User: How does a binder cover a greasy patch of leucines and aromatic rings while also satisfying the acidic residues beside it? That is the problem at this site on a DUF3786 domain-containing protein from a Candidatus Bathyarchaeota archaeon.

Target sequence: MEVKSMRKVNVSNLVGLDAFEGGFYHKKFVEESLKQRAEVLKHLSAEDMVKVAAIVGGEVVDLKIGEATGWAIMVKPLPNLEIFYILQRGEPEFEDRIHVLFSKDALNLGIPAEDVADFVVLYANALIYAARKVRNDLPKISRYL

Starting minibinder, 63 residues: QDRAEERFERRIKIFEQMREFFLERIEQSNDELVEERKDFGFFLFEQFEEDIVELRRFRRRFR

The predicted pose of the binder on its target:
Amino acid sequence: MEVKSMRKVNVSNLVGLDAFEGGFYHKKFVEESLKQRAEVLKHLSAEDMVKVAAIVGGEVVDLKIGEATGWAIMVKPLPNLEIFYILQRGEPEFEDRIHVLFSKDALNLGIPAEDVADFVVLYANALIYAARKVRNDLPKISRYL
Amino acid sequence: QDRAEERFERRIKIFEQMREFFLERIEQSNDELVEERKDFGFFLFEQFEEDIVELRRFRRRFR
């Protein structure tokens, strides 16, 4: 059995939500939604996220957006749509945040930012679902999460 | 009204594409986690189906 190395991802090959049609209008919604979900996901270590990835069929990747990147996980709802969730540590001086980036190939799908944003929140919820299978000490953010 | 119907139809099409892709990946999987991934798949698809039917309520999950 081989231990697979972590995939290295170059941030220059990724795009933000603003690259999609209508992205400007959905950016704040996504940021606020991820801020809520970060209250759960920020407690997970990179080791925890490997277990989460196994459940959701995703992949923990070597992707840094700054000095304090904690972990990055890729999920793939569609063949060309890779969504990267990146935890950026900031505590105690700043709150921890989850950022989202996308494979450039996702632009070829022709889907608007509205649908991309829906996938982002759906899979953020999915990550929390899987995280609760890995850890039993995570805070709740609503009746459903 | 017409915009809502177009969004609904687009969302159905996207859901079907996601589902087909997920099922293809499950069919290609041959490891210990196949059953756990199938259980996850049921969770994911039920969430998305509920959101498609309740398009406006799906947007409110983004609080």

Reply: The binder uses two helices. Its Arg7, Arg10 and Arg11 pair with the acidic patch of target Glu114, Asp115 and Asp118, while hydrophobic side chains from both helices cover the surface around target Phe119, Leu122 and Tyr123. All structures and outcomes here are computed predictions, with no binding measured.

User: Take that as the baseline, to be replaced whenever a design beats it. What does mutating binder arginine 63 to tyrosine do?

Reply: Arg63 ends the chain and has no stable contact with the target. Predicted binding is essentially unchanged, so the baseline stays. The tyrosine finds no partner either, although a few contacts shift elsewhere.

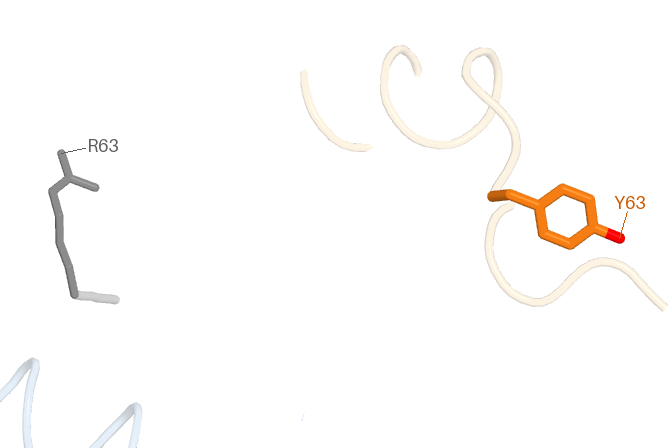
Arginine 63 to tyrosine, with the old side chain gray and the new one orange; target residues, blue in these close-ups, are too distant to appear. Here and below, any dashes link polar atoms that lie close in one sampled model; the description keeps to bonds found in a majority of the models.

User: And arginine 63 to glutamate?

Reply: Reversing the charge of this unengaged residue leaves the design level by the score, and Arg63 stays. Glutamate also makes no lasting contact, so the position probably lies too far out to matter.

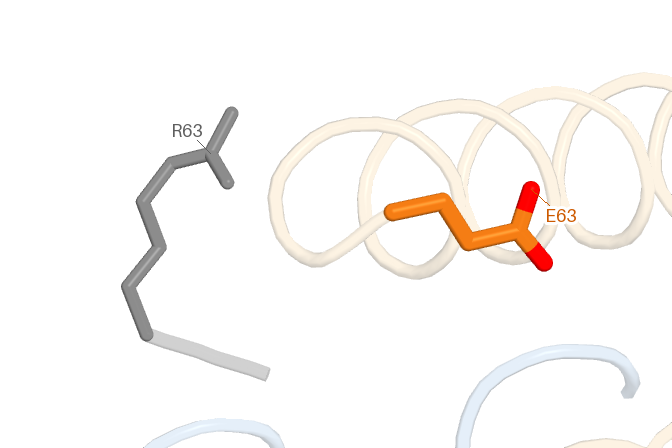
Arginine 63 to glutamate, with no target residue near enough to draw.

User: What about phenylalanine 40 to alanine?

Reply: Phe40, in the second helix, rests against target Val56, Ala126 and Tyr129. Computed binding goes up, and this design becomes the baseline. Alanine keeps only target Tyr129, but binder Phe43 now reaches target Ala126, and binder Met18 reaches target Leu78 and Tyr123. Removing the ring may let the neighbouring side chains settle closer.

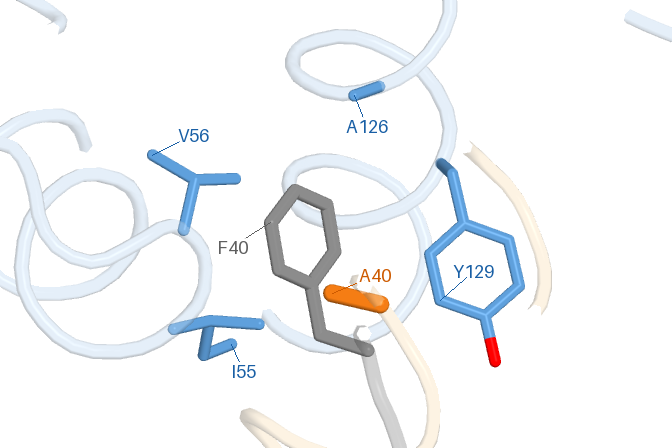
Phenylalanine 40 to alanine, beside target Ile55, Val56, Ala126 and Tyr129.

User: How does phenylalanine 48 to tryptophan fare?

Reply: Phe48, also in the second helix, lies against target Phe119 and Leu122. Predicted binding is weaker, so phenylalanine stays. Tryptophan touches the same residues, and the contacts alone do not explain the drop.

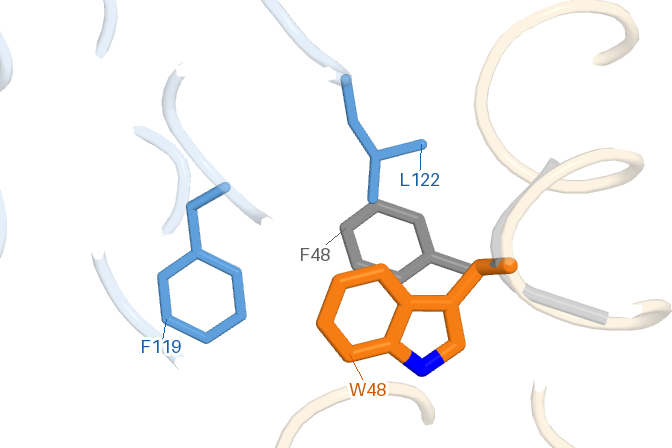
Phenylalanine 48 to tryptophan, with target Phe119 and Leu122.

User: What happens with aspartate 39 to tryptophan?

Reply: Asp39 only grazes target Tyr129 from the second helix. The design is far inferior by the score and is dropped. The prediction no longer places the binder reliably, so there are no new contacts to interpret. A bulky ring may not fit at this edge.

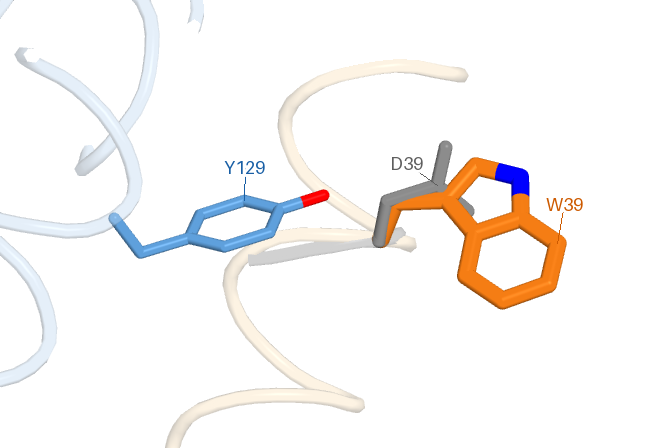
Aspartate 39 to tryptophan, near target Tyr129.

User: And glutamine 17 to tryptophan?

Reply: Gln17, in the first helix, brushes target Leu78. The mutation is expected to reduce affinity and is not kept. Tryptophan does lie against target Leu78 and Pro79, and binder Asp51 gains a contact with target Leu122. These additions leave the loss unexplained, a reminder that more contact need not mean a better fit.

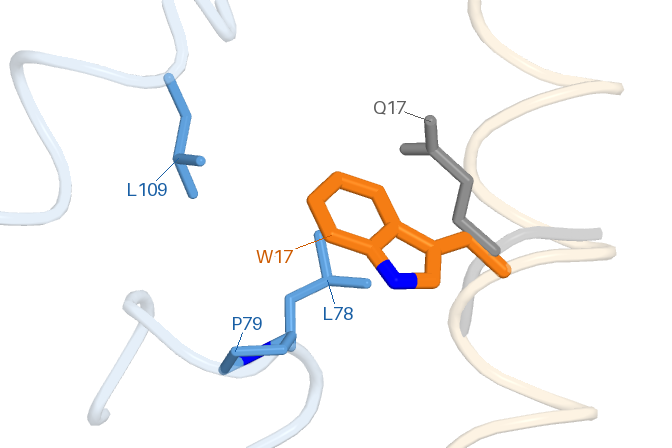
Glutamine 17 to tryptophan, with target Leu78, Pro79 and Leu109.

User: What does phenylalanine 45 to valine do?

Reply: Phe45, in the second helix, makes only glancing contact with target Tyr123. Computed binding goes down sharply, and the baseline stands. Valine has no stable target contact, and binder Ala40, Gln47 and Phe48 lose their packing against target Tyr129, Asn125 and Phe119, respectively. The ring may brace the binder so that these neighbours meet the target.

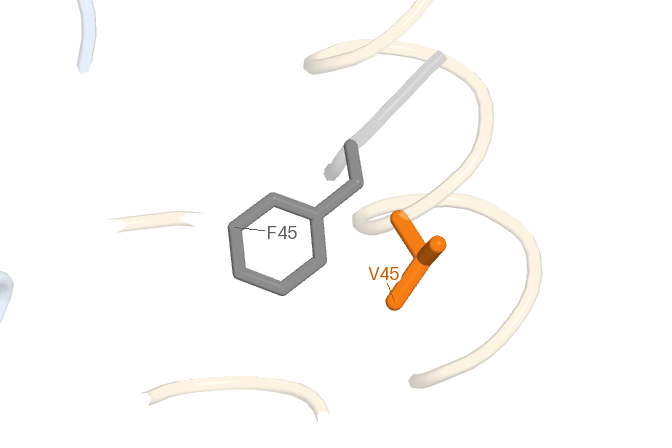
Phenylalanine 45 to valine, with no target residue close enough to show.

User: How about arginine 7 to phenylalanine?

Reply: Arg7, early in the first helix, leans on target Glu114 and forms a salt bridge with it. This design is inferior by the score, so arginine remains. Phenylalanine still touches the glutamate but cannot pair with its charge, which is the likely cost.

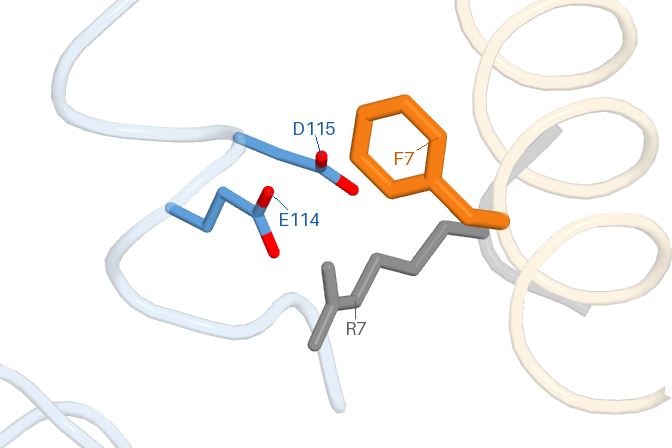
Arginine 7 to phenylalanine, beside target Glu114 and Asp115.

User: And phenylalanine 43 to leucine?

Reply: From the second helix, Phe43 spans target Asn125, Ala126 and Tyr129. Predicted binding is much weaker, and the mutation is discarded. Leucine merely skims target Lys133, the binder shifts, and its Leu44 and Gln47 lose their packing with target Leu122. The broad ring seems to hold this helix in register.

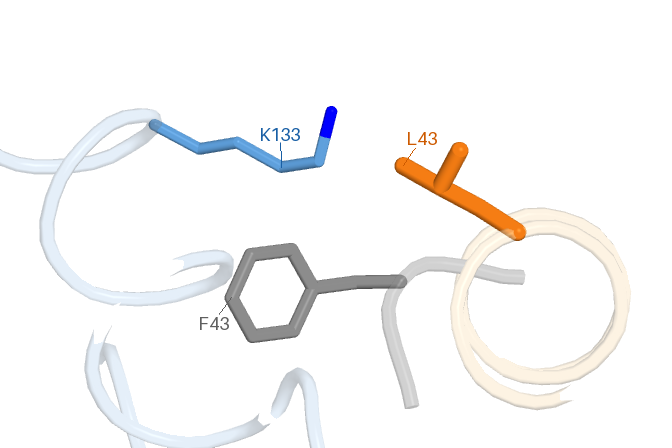
Phenylalanine 43 to leucine, with target Lys133.

User: What if phenylalanine 21 to tyrosine comes together with glutamine 47 to glycine?

Reply: Phe21, in the first helix, sits on the target loop from Lys76 to Pro79. Gln47, in the second, touches target Leu122 and Asn125 and hydrogen-bonds to the latter. The pair is expected to reduce affinity greatly, so the baseline is unchanged. Tyrosine keeps the loop contacts, while glycine keeps none of the glutamine's, and binder Phe48 loses target Phe119. Glycine may also loosen the helix, but this design cannot separate the two mutations.

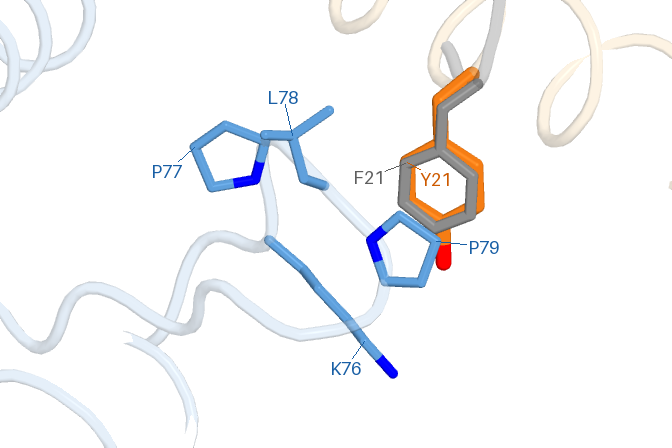
Phenylalanine 21 to tyrosine, against target Lys76, Pro77, Leu78 and Pro79.

User: What about glutamine 47 to threonine alone?

Reply: This replaces the same partner of target Leu122 and Asn125. Computed binding goes down, and Gln47 stays. Threonine makes no lasting contact, although binder Ile52 and Leu55 gain some farther along. It is probably too short to reproduce the glutamine's packing and hydrogen bond.

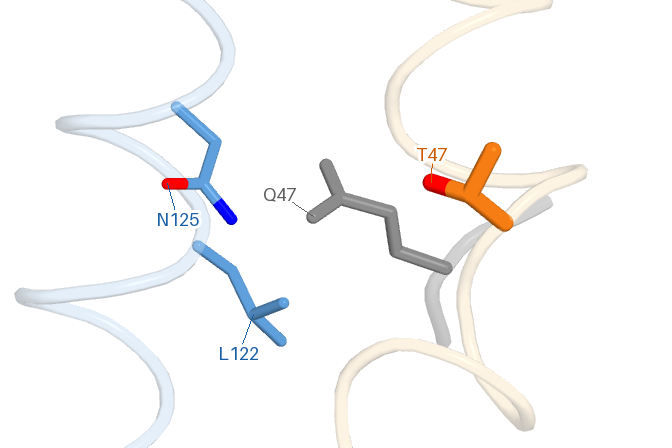
Glutamine 47 to threonine, with target Leu122 and Asn125.

User: And phenylalanine 21 to tyrosine together with asparagine 30 to proline?

Reply: Phe21 covers the target's Lys76 to Pro79 loop, while Asn30, in the loop between the binder's helices, has no stable target contact. Predicted binding is much stronger, and both mutations enter the baseline. Tyrosine keeps the same partners, proline stays off the target, and binder Arg37 gains a contact with target Gly57. The contacts hardly explain so large a gain. Proline restricts the backbone and may steady the turn, but neither mutation is tested alone, so neither can take the credit.

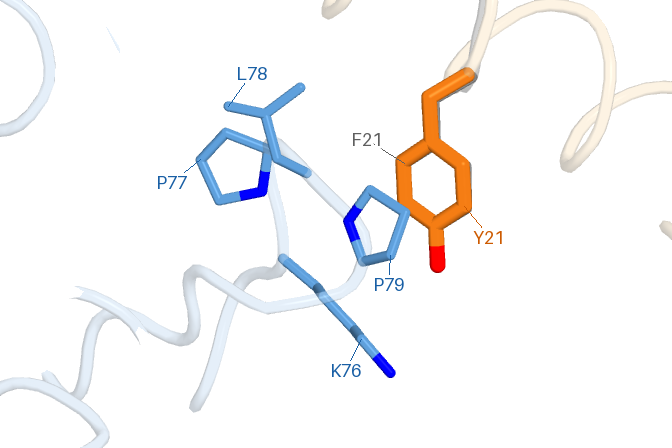
Phenylalanine 21 to tyrosine, beside target Lys76, Pro77, Leu78 and Pro79.

User: What does methionine 18 to tyrosine do?

Reply: Met18 reaches from the first helix into a hydrophobic patch of target Pro77, Leu78, Phe119 and Tyr123. By the score the design is inferior, so it is set aside. Tyrosine loses target Leu78, keeps the others and adds a hydrogen bond to target Tyr123. That bond may not repay the cost of taking a hydroxyl out of water and fitting it here.

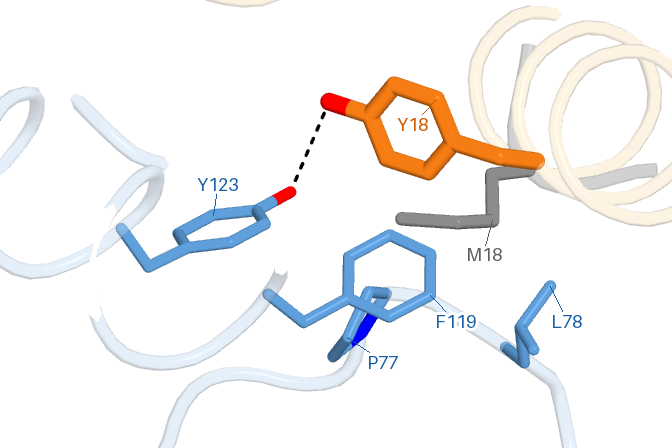
Methionine 18 to tyrosine, among target Pro77, Leu78, Phe119 and Tyr123.

User: How does phenylalanine 43 to isoleucine fare?

Reply: Phe43 still covers target Asn125, Ala126 and Tyr129. Computed binding goes down steeply, and phenylalanine stays. Of those partners, isoleucine holds only Tyr129. Together with the leucine result, this suggests that the position needs the reach and flat face of a ring as well as hydrophobicity.

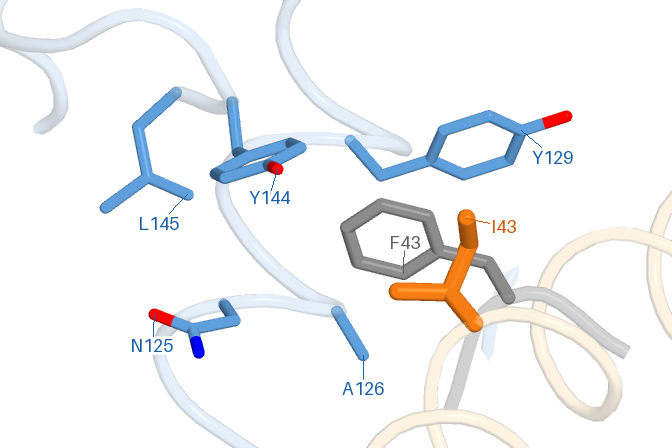
Phenylalanine 43 to isoleucine, with target residues including Asn125, Ala126 and Tyr129.

User: And methionine 18 to phenylalanine?

Reply: Met18 again starts among target Pro77, Leu78, Phe119 and Tyr123. The mutation is expected to enhance affinity and joins the baseline. Phenylalanine trades target Leu78 for Leu122 and keeps the rest, while binder Ile14 picks up target Asp115 and binder Ala40 loses target Tyr129. Since tyrosine differs only by its hydroxyl, the patch appears to welcome a ring that is wholly nonpolar.

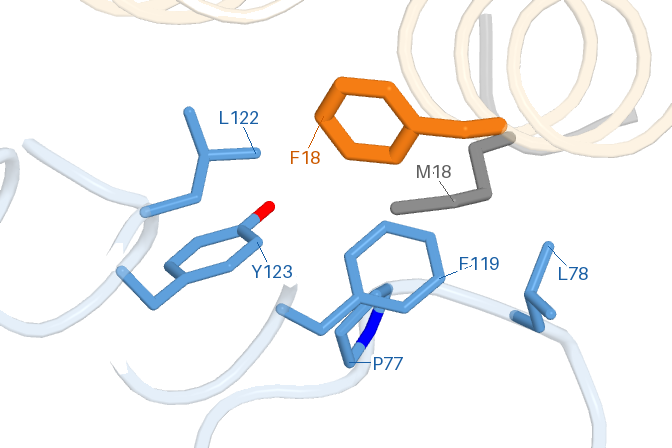
Methionine 18 to phenylalanine, among target Pro77, Leu78, Phe119, Leu122 and Tyr123.

User: What about phenylalanine 22 to isoleucine with arginine 37 to glutamine?

Reply: Phe22, in the first helix, lightly touches target Val56 and Tyr123. Arg37, in the second, hydrogen-bonds to the backbone of target Ala54 and lies against target Gly57. Predicted binding is about the same, so neither mutation is adopted. Isoleucine remains marginal, near target Lys76, Pro77 and Tyr123. Glutamine keeps the backbone bond without the glycine contact, and binder Phe48 loses target Leu122. That bond may not need a charged donor, although the two mutations could offset each other.

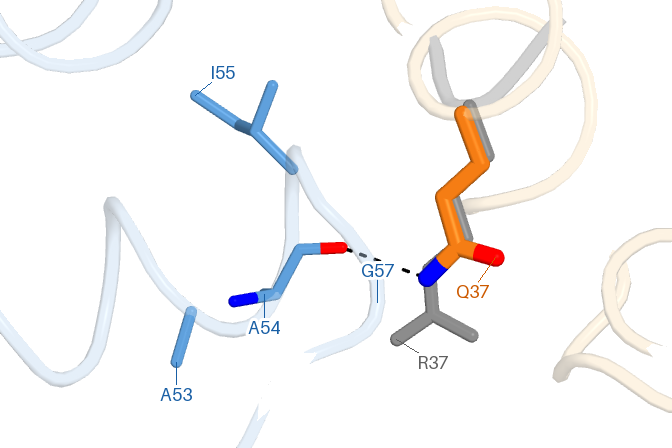
Arginine 37 to glutamine, with target Ala53, Ala54, Ile55 and Gly57.

User: Which design comes out best overall?

Reply: It carries methionine 18 to phenylalanine, phenylalanine 21 to tyrosine, asparagine 30 to proline and phenylalanine 40 to alanine. It is far superior to the start by the score, and its interface is predicted with confidence.

Final sequence: QDRAEERFERRIKIFEQFREYFLERIEQSPDELVEERKDAGFFLFEQFEEDIVELRRFRRRFR

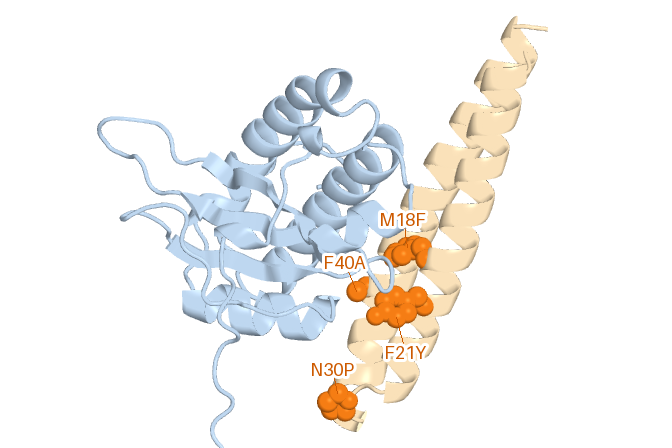
The whole final complex, with the target pale blue, the binder pale orange and the side chains that differ from the start as orange spheres.

User: So what does this target want from a binder?

Reply: The predictions favor a hydrophobic centre with polar partners around it. Binder Ile14, Phe18, Leu44 and Phe48 cover the patch around target Phe119, Leu122 and Tyr123. An aromatic ring at binder position 21 lies on the target's Lys76 to Pro79 loop, and binder Phe43 spans target Asn125, Ala126 and Tyr129.

At the rim, binder arginines 7, 10 and 11 meet the acidic patch, binder Gln47 hydrogen-bonds to target Asn125, and binder Arg25 and Arg37 bond to the target's backbone. The predictions also favor a small residue at binder position 40, keeping Phe45 despite its slight contact, and Pro30 paired with Tyr21.

In the binder, they argue against tryptophan at 17, 39 or 48, tyrosine at 18, branched aliphatic side chains in place of the rings at 43 and 45, shortening Gln47, and giving up the salt bridge at 7.